Side-chain requirements of a minibinder for a Lactiplantibacillus helix-turn-helix protein

The surface that the binder covers is formed by short helices and their connecting loops, where tyrosine, serine, glycine and isoleucine lie among positively charged arginines and lysines. It belongs to a helix-turn-helix domain-containing protein from Lactiplantibacillus, and the sequence used here may represent a single domain of that protein.

Target sequence: MAVVLPVKNSDEIRELISLKGETVRSFSRKNGISYGYLSQILNGRKPSPKIAKKISDGVERPIDSLFLFSKVAKSNTKSKEATK

The binder is an 84-residue minibinder that meets this surface mainly through its second helix and the loop preceding it.

Starting design: SLSDKELEKKIKKLKKKIEKFSKRTIEALEKLGLDTEDAKVNFNFPPDMSPKEKLKDLELFFEDEQDYASKKLSPSIFESILNQ

All structures and binding outcomes described here are computed, and none has been measured. Each trial makes one mutation in the running best, which is initially the starting design.

Trial 1. Asn42Ile replaces an asparagine in the binder's loop that only grazes target Gln40. The variant is predicted to engage the target far less strongly than the running best, and it is set aside. It cannot be placed reliably on the target, so no new contacts explain the loss. One possibility is that isoleucine, which branches close to the backbone, disfavors the shape this loop needs.

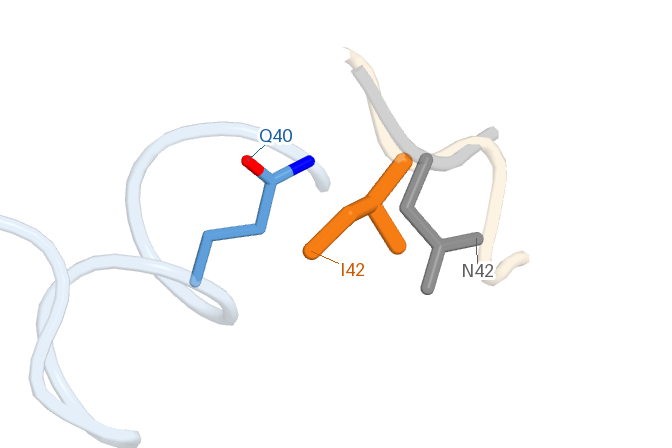
Asn42Ile overlaid on the earlier design's pose beside target Gln40, with the old side chain in gray, the new one in orange and the target residue in blue. Each close-up shows one of several predicted models, with close polar atoms joined by dashes; the discussion ignores those that don't recur across predictions.

Trial 2. Asp38Glu lengthens a binder loop residue that lies against target Arg45 and Lys46, hydrogen-bonds to both and forms a salt bridge with the lysine. With this mutation, the binder is expected to bind far less tightly, and the aspartate stays. No dependable bound arrangement emerges. Since the charge is unchanged, the likely difficulty is fitting an extra methylene group where the two loops meet.

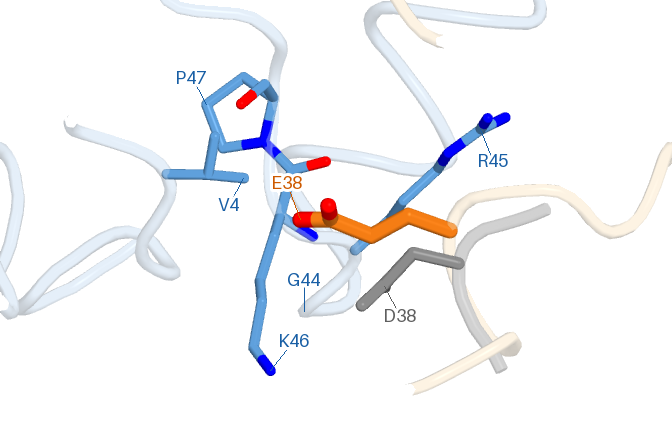
Asp38Glu overlaid on the earlier pose, with target Val4, Gly44, Arg45, Lys46 and Pro47.

Trial 3. Ala39Glu changes the next binder residue, which is in marginal contact with target Arg45. With it in place, the binder is predicted to underperform the running best by a wide margin, and alanine is retained. The geometry of the complex becomes uncertain. Although glutamate can pair with arginine, this position may have room only for a small side chain.

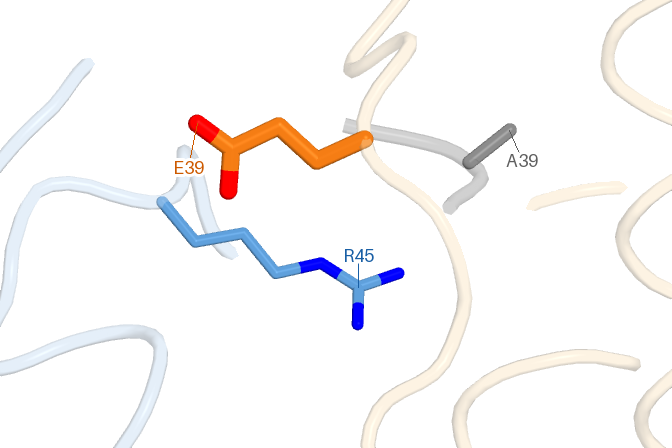
Ala39Glu overlaid on the earlier pose, with target Arg45.

Trial 4. Phe61Glu replaces a ring on the binder's second helix that rests against target Ser34, Gly36 and Tyr37. The mutation gives a computed affinity that is severely compromised, and it is dropped. The variant has no well-defined position on the target. Glycine leaves the target's backbone exposed, and a broad ring probably covers such a patch much better than a carboxylate, which is costly to remove from water.

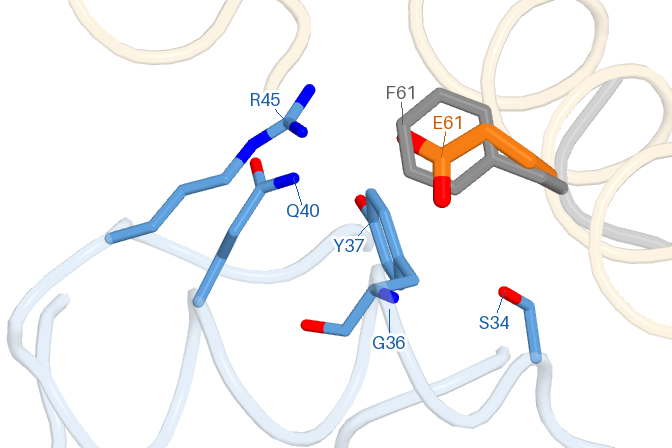
Phe61Glu overlaid on the earlier pose, with target Ser34, Gly36, Tyr37, Gln40 and Arg45.

Trial 5. Asp57Glu extends a second-helix residue that sits against target Ser34 and Tyr35, hydrogen-bonding to the serine and to the tyrosine's backbone. With glutamate in place, predicted binding falls steeply, so the running best stands. No trustworthy complex is available to inspect. The hydrogen bonds plausibly depend on the short reach of aspartate, which a longer side chain would overshoot.

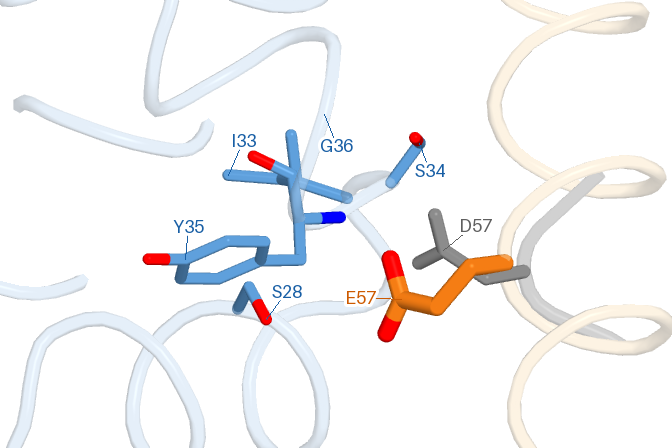
Asp57Glu overlaid on the earlier pose, with target Ser28, Ile33, Ser34, Tyr35 and Gly36.

Trial 6. Phe61Asp puts the shorter acid in place of the binder ring that covers target Ser34, Gly36 and Tyr37. Against the running best, it is predicted to make a poorer binder, and phenylalanine remains. The binding mode is again unresolved. The loss is milder than with glutamate, but both results suggest that this patch prefers a large nonpolar face to a negative charge.

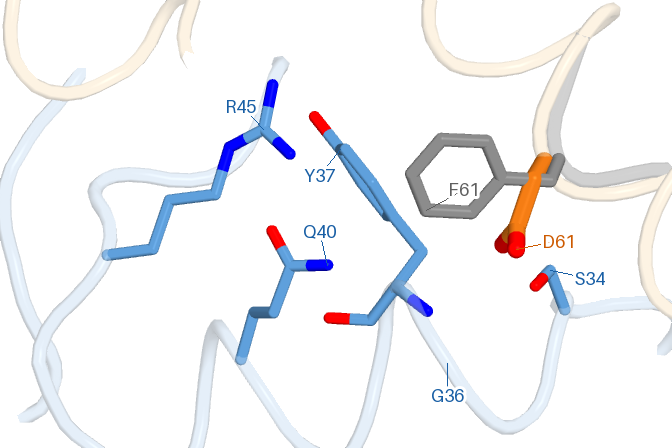
Phe61Asp overlaid on the earlier pose, with target Ser34, Gly36, Tyr37, Gln40 and Arg45.

Trial 7. Asp64His changes a second-helix residue that lies against target Tyr37 and Ile51. The variant is predicted to engage the target far more strongly than the running best, and it takes over that role. His64 keeps both contacts, reaches target Ile33 and Ser34, and hydrogen-bonds to the serine's backbone. Elsewhere, binder Met49 gains contact with target Tyr35. The larger side chain appears to fill a partly nonpolar site and reach a polar partner that aspartate cannot.

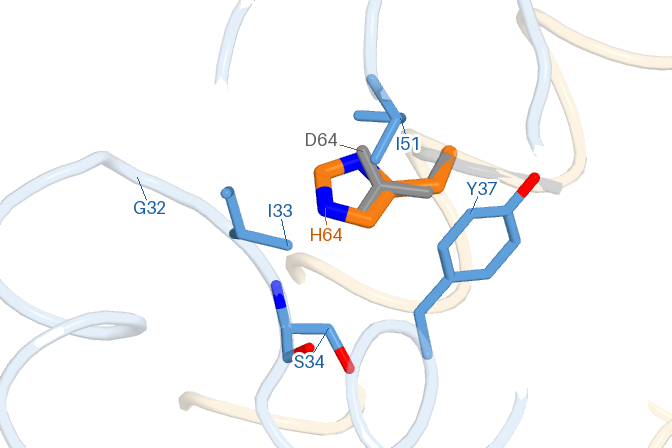
Asp64His with target Gly32, Ile33, Ser34, Tyr37 and Ile51.

Trial 8. Lys71Ser shortens a residue late in the binder's second helix that has no persistent contact with the target. With this mutation, the binder is expected to bind more tightly, and Ser71 is carried forward with His64. The serine also lacks a regular partner in this model, but binder Asp67 gains a salt bridge with target Lys50, and binder Tyr68 settles against target Ser48. Binder Asp38 meanwhile loses its hydrogen bonds to target Arg45 and Lys46 and its packing against the latter. The benefit seems indirect, perhaps arising from the removal of a positive charge near a basic surface.

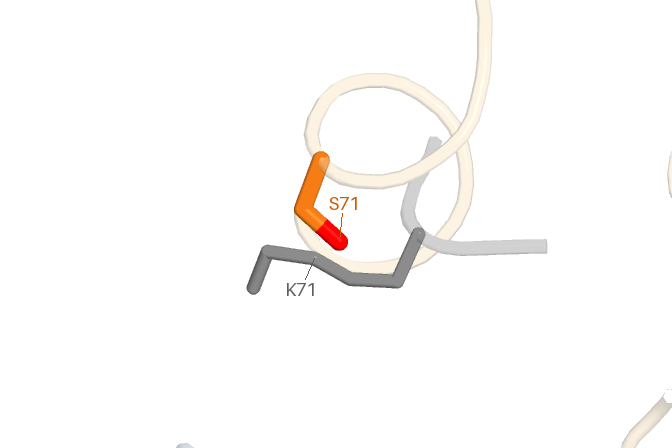
Lys71Ser, with no target residue near enough to be drawn.

Trial 9. His64Glu replaces the binder histidine that contacts target Ile33, Ser34, Tyr37 and Ile51 and bonds to the Ser34 backbone. With it in place, the binder roughly matches the running best in the prediction, and histidine is kept. Glutamate preserves these interactions and adds a hydrogen bond to Ser34. The pose shifts, restoring contacts of binder Asp38 with target Arg45 and Lys46, while target Ser34 loses its hydrogen bond with binder Asp57 and its contact with binder Phe61. Because an acid serves about as well as histidine, the limitation of the original aspartate is more likely length than charge.

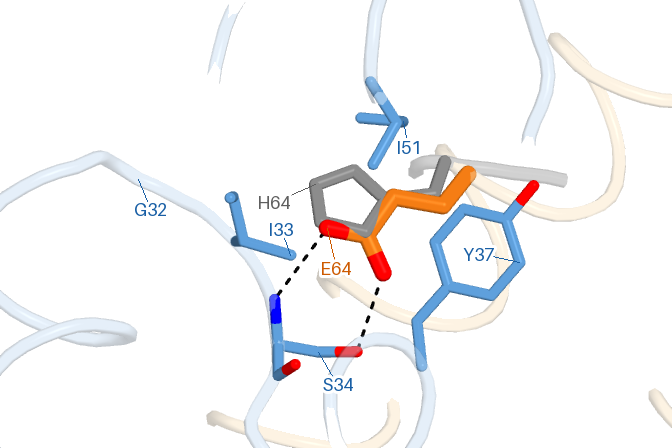
His64Glu with target Gly32, Ile33, Ser34, Tyr37 and Ile51.

Trial 10. Pro46Ile alters a binder loop residue that rests on target Tyr35. Introduced into the binder, it gives a modelled affinity that is essentially conserved, and it is not adopted. The binder shifts, leaving isoleucine only brushing target Gly36. Binder Asp48 loses a salt bridge with target Arg25, while binder Asp38 recovers contacts with target Arg45 and Lys46. These changes may offset one another.

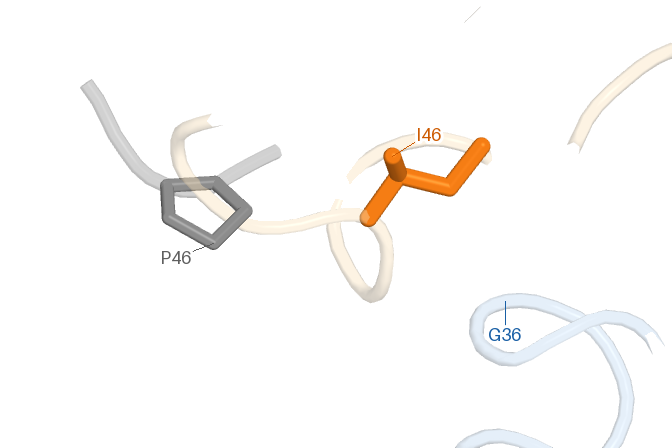
Pro46Ile beside target Gly36, with the earlier binder overlaid on the new pose.

Trial 11. Asp38Asn removes the charge from a binder loop residue that, in the running best, only skims target Arg45. With asparagine in place, predicted binding rises, and Asn38 joins His64 and Ser71 in the running best. Its own contacts with target Gly44, Arg45 and Lys46 are faint, but backbone hydrogen bonds appear from binder Ala39 to target Arg45 and from binder Asp57 to target Ser34. Taken with Asp38Glu, this suggests that short length matters more here than negative charge, and that the amide may help the neighboring backbone settle.

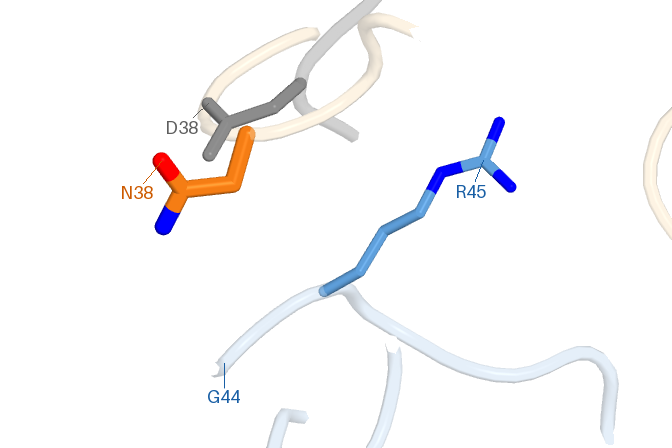
Asp38Asn beside target Gly44 and Arg45, with the earlier binder overlaid on the new pose.

Trial 12. Glu65Ile substitutes a nonpolar side chain for the second-helix glutamate that forms a salt bridge with target Arg45. It is predicted to leave a poorer binder than the running best, and it is discarded. Isoleucine finds no lasting partner, the backbone hydrogen bonds gained in the previous trial disappear, and binder Tyr68 parts from target Ser48. The salt bridge probably helps to hold the surrounding interface in register.

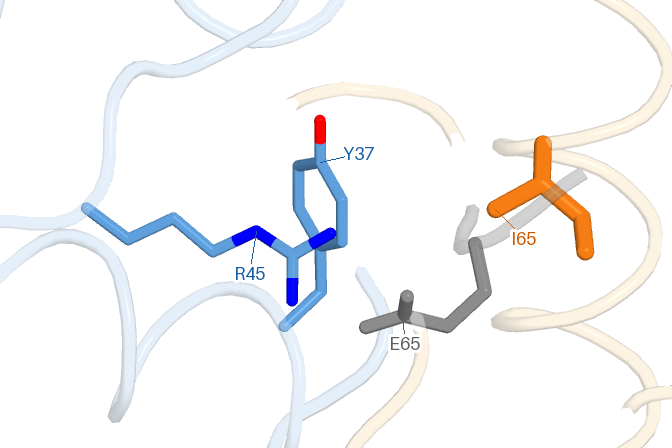
Glu65Ile with target Tyr37 and Arg45.

Trial 13. Leu60His changes a second-helix leucine that lies against target Ile33 and Ser34. The variant is computed to engage the target far less strongly than the running best, so leucine stays. Histidine still meets target Ser34 but exchanges Ile33 for Gly32. The backbone hydrogen bond to target Arg45 passes from binder Ala39 to Asn38, binder Asp35 loses its salt bridge with target Lys46, and binder Met49 separates from target Arg25. A polar ring seems a poor substitute for aliphatic packing against isoleucine, with effects that spread across the interface.

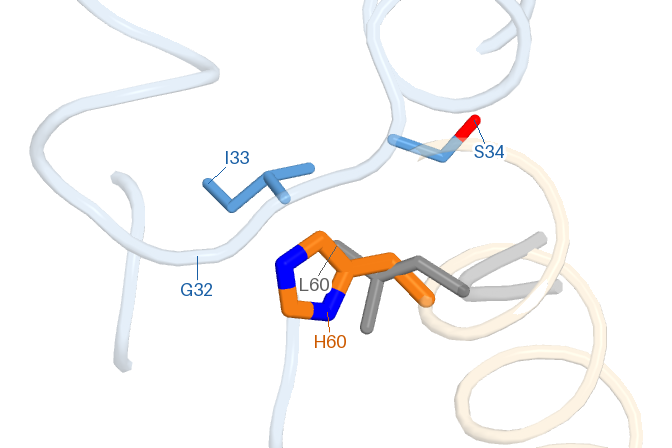
Leu60His with target Gly32, Ile33 and Ser34.

Trial 14. Lys40Pro places proline at a binder loop position that lightly touches target Gln40 and Arg45. With this mutation, the binder is expected to bind about as tightly, and the running best is unchanged. Proline makes the same glancing contacts, and binder Glu65 gains packing against target Tyr37. The loop apparently tolerates a constrained backbone here and depends little on the lysine.

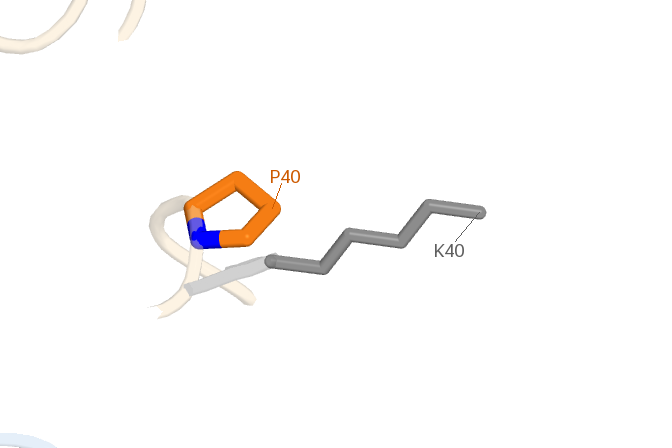
Lys40Pro, with no target residue close enough to appear.

Trial 15. Asn42Tyr replaces the binder asparagine that now makes a backbone hydrogen bond to target Gln40. With tyrosine in place, the binder is predicted to perform on a par with the running best, which keeps asparagine. Tyrosine retains the bond, lies against Gln40 and hydrogen-bonds to target Asn43. Binder Asp67 trades its salt bridge with target Lys50 for a hydrogen bond to target Ser48, and the added contacts bring no net gain. Bulk alone is thus unlikely to explain the Asn42Ile result, and branching remains plausible, although the two mutations are made in different backgrounds.

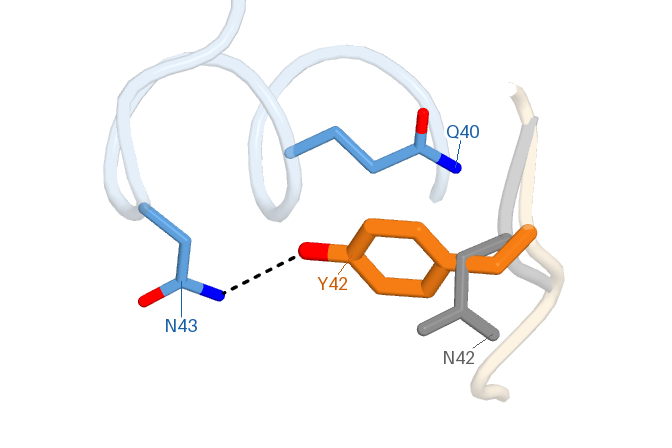
Asn42Tyr with target Gln40 and Asn43.

Trial 16. Phe61Trp enlarges the binder ring that now covers target Ser34, Gly36, Tyr37 and Gln40. The computed affinity is approximately conserved, and phenylalanine is retained. Tryptophan keeps all these contacts except Ser34. Binder Lys40 and Asp67 gain hydrogen bonds to target Gln40 and Ser48, respectively, while the backbone bonds of binder Ala39 and Asp57 to target Arg45 and Ser34 are lost. Together with the two acidic variants, this points to a preference for an aromatic face, with no evident reward for a larger one.

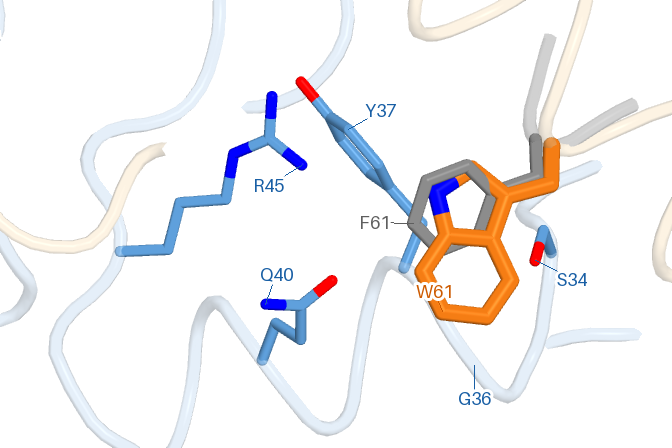
Phe61Trp with target Ser34, Gly36, Tyr37, Gln40 and Arg45.

Trial 17. Lys72Leu changes a residue near the end of the binder's second helix that only just reaches target Val3. With leucine in place, modelled binding stays about level, and the mutation is not carried forward. The contact with Val3 remains marginal, so the position is probably too peripheral for a hydrophobic side chain to bury useful surface.

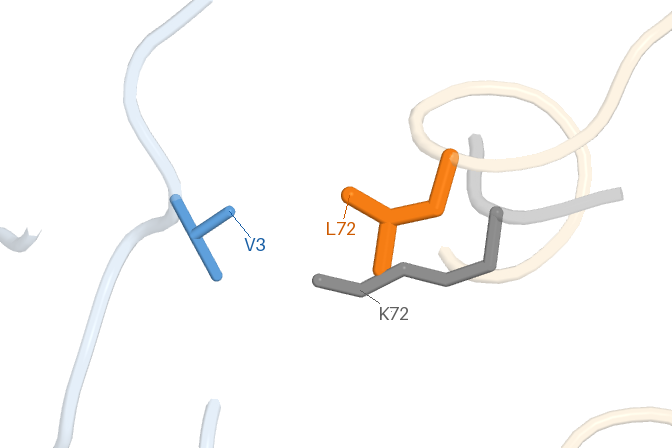
Lys72Leu with target Val3.

Trial 18. Ser22Gly removes a side chain on the binder's first helix that grazes target Arg45. Against the running best, it is predicted to yield a weaker binder, and serine is kept. Glycine makes no sustained contact, and the backbone hydrogen bonds from binder Ala39 to target Arg45 and from binder Asp57 to target Ser34 are lost. So small a direct contact hardly explains the result; glycine may instead loosen the helix and its support of the binding loop.

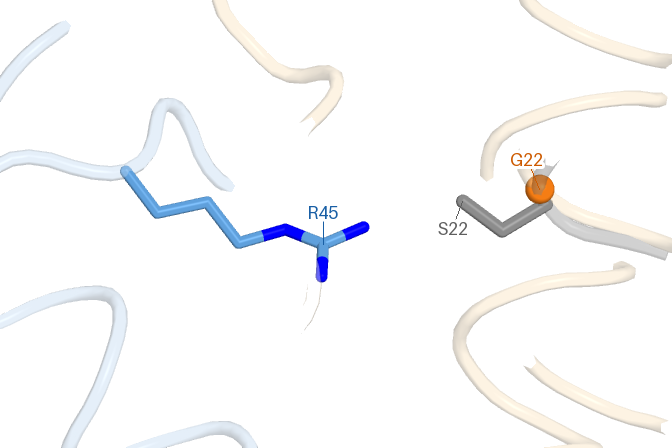
Ser22Gly with target Arg45.

The best design overall is that of trial 11, which combines Asp38Asn, Asp64His and Lys71Ser and is predicted to bind far better than the starting design.

Final design: SLSDKELEKKIKKLKKKIEKFSKRTIEALEKLGLDTENAKVNFNFPPDMSPKEKLKDLELFFEHEQDYASSKLSPSIFESILNQ

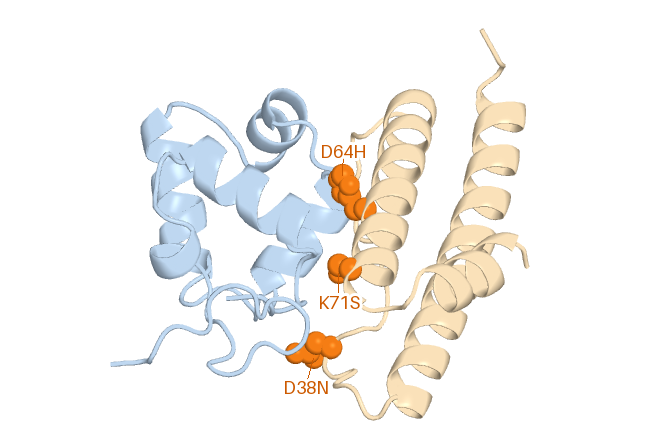
The whole final complex, with the target in pale blue, the binder in pale orange and the side chains introduced by Asp38Asn, Asp64His and Lys71Ser as orange spheres.

The final interface is modelled with confidence, and its center is the binder's second helix lying across the target from Ile33 to Gln40. Here the predictions favor a short aspartate at binder position 57 for hydrogen bonds to target Ser34 and the adjacent backbone, leucine at 60 against target Ile33, and an aromatic ring at 61 over target Gly36 and Tyr37. At binder position 64 they favor histidine or glutamate, either of which reaches the backbone of target Ser34.

Around this center, binder acids pair with the target's basic residues: Asp35 with Lys46, Asp48 with Arg25, Glu53 with Arg25 and Arg29, Glu65 with Arg45, and Asp67 with Lys50. Only the Glu65 pairing is probed by mutation, and the result favors keeping it. Elsewhere in the binder, the predictions prefer asparagine at 38, alanine at 39 and serine at 71, and are indifferent to the substitutions tried at 40, 46 and 72. They disfavor glutamate at 38, 39 or 57, isoleucine at 42 or 65, histidine at 60, an acid at 61 and glycine at 22. Although the target surface is basic, negative charge appears to help only where the side chain's length and surroundings also fit.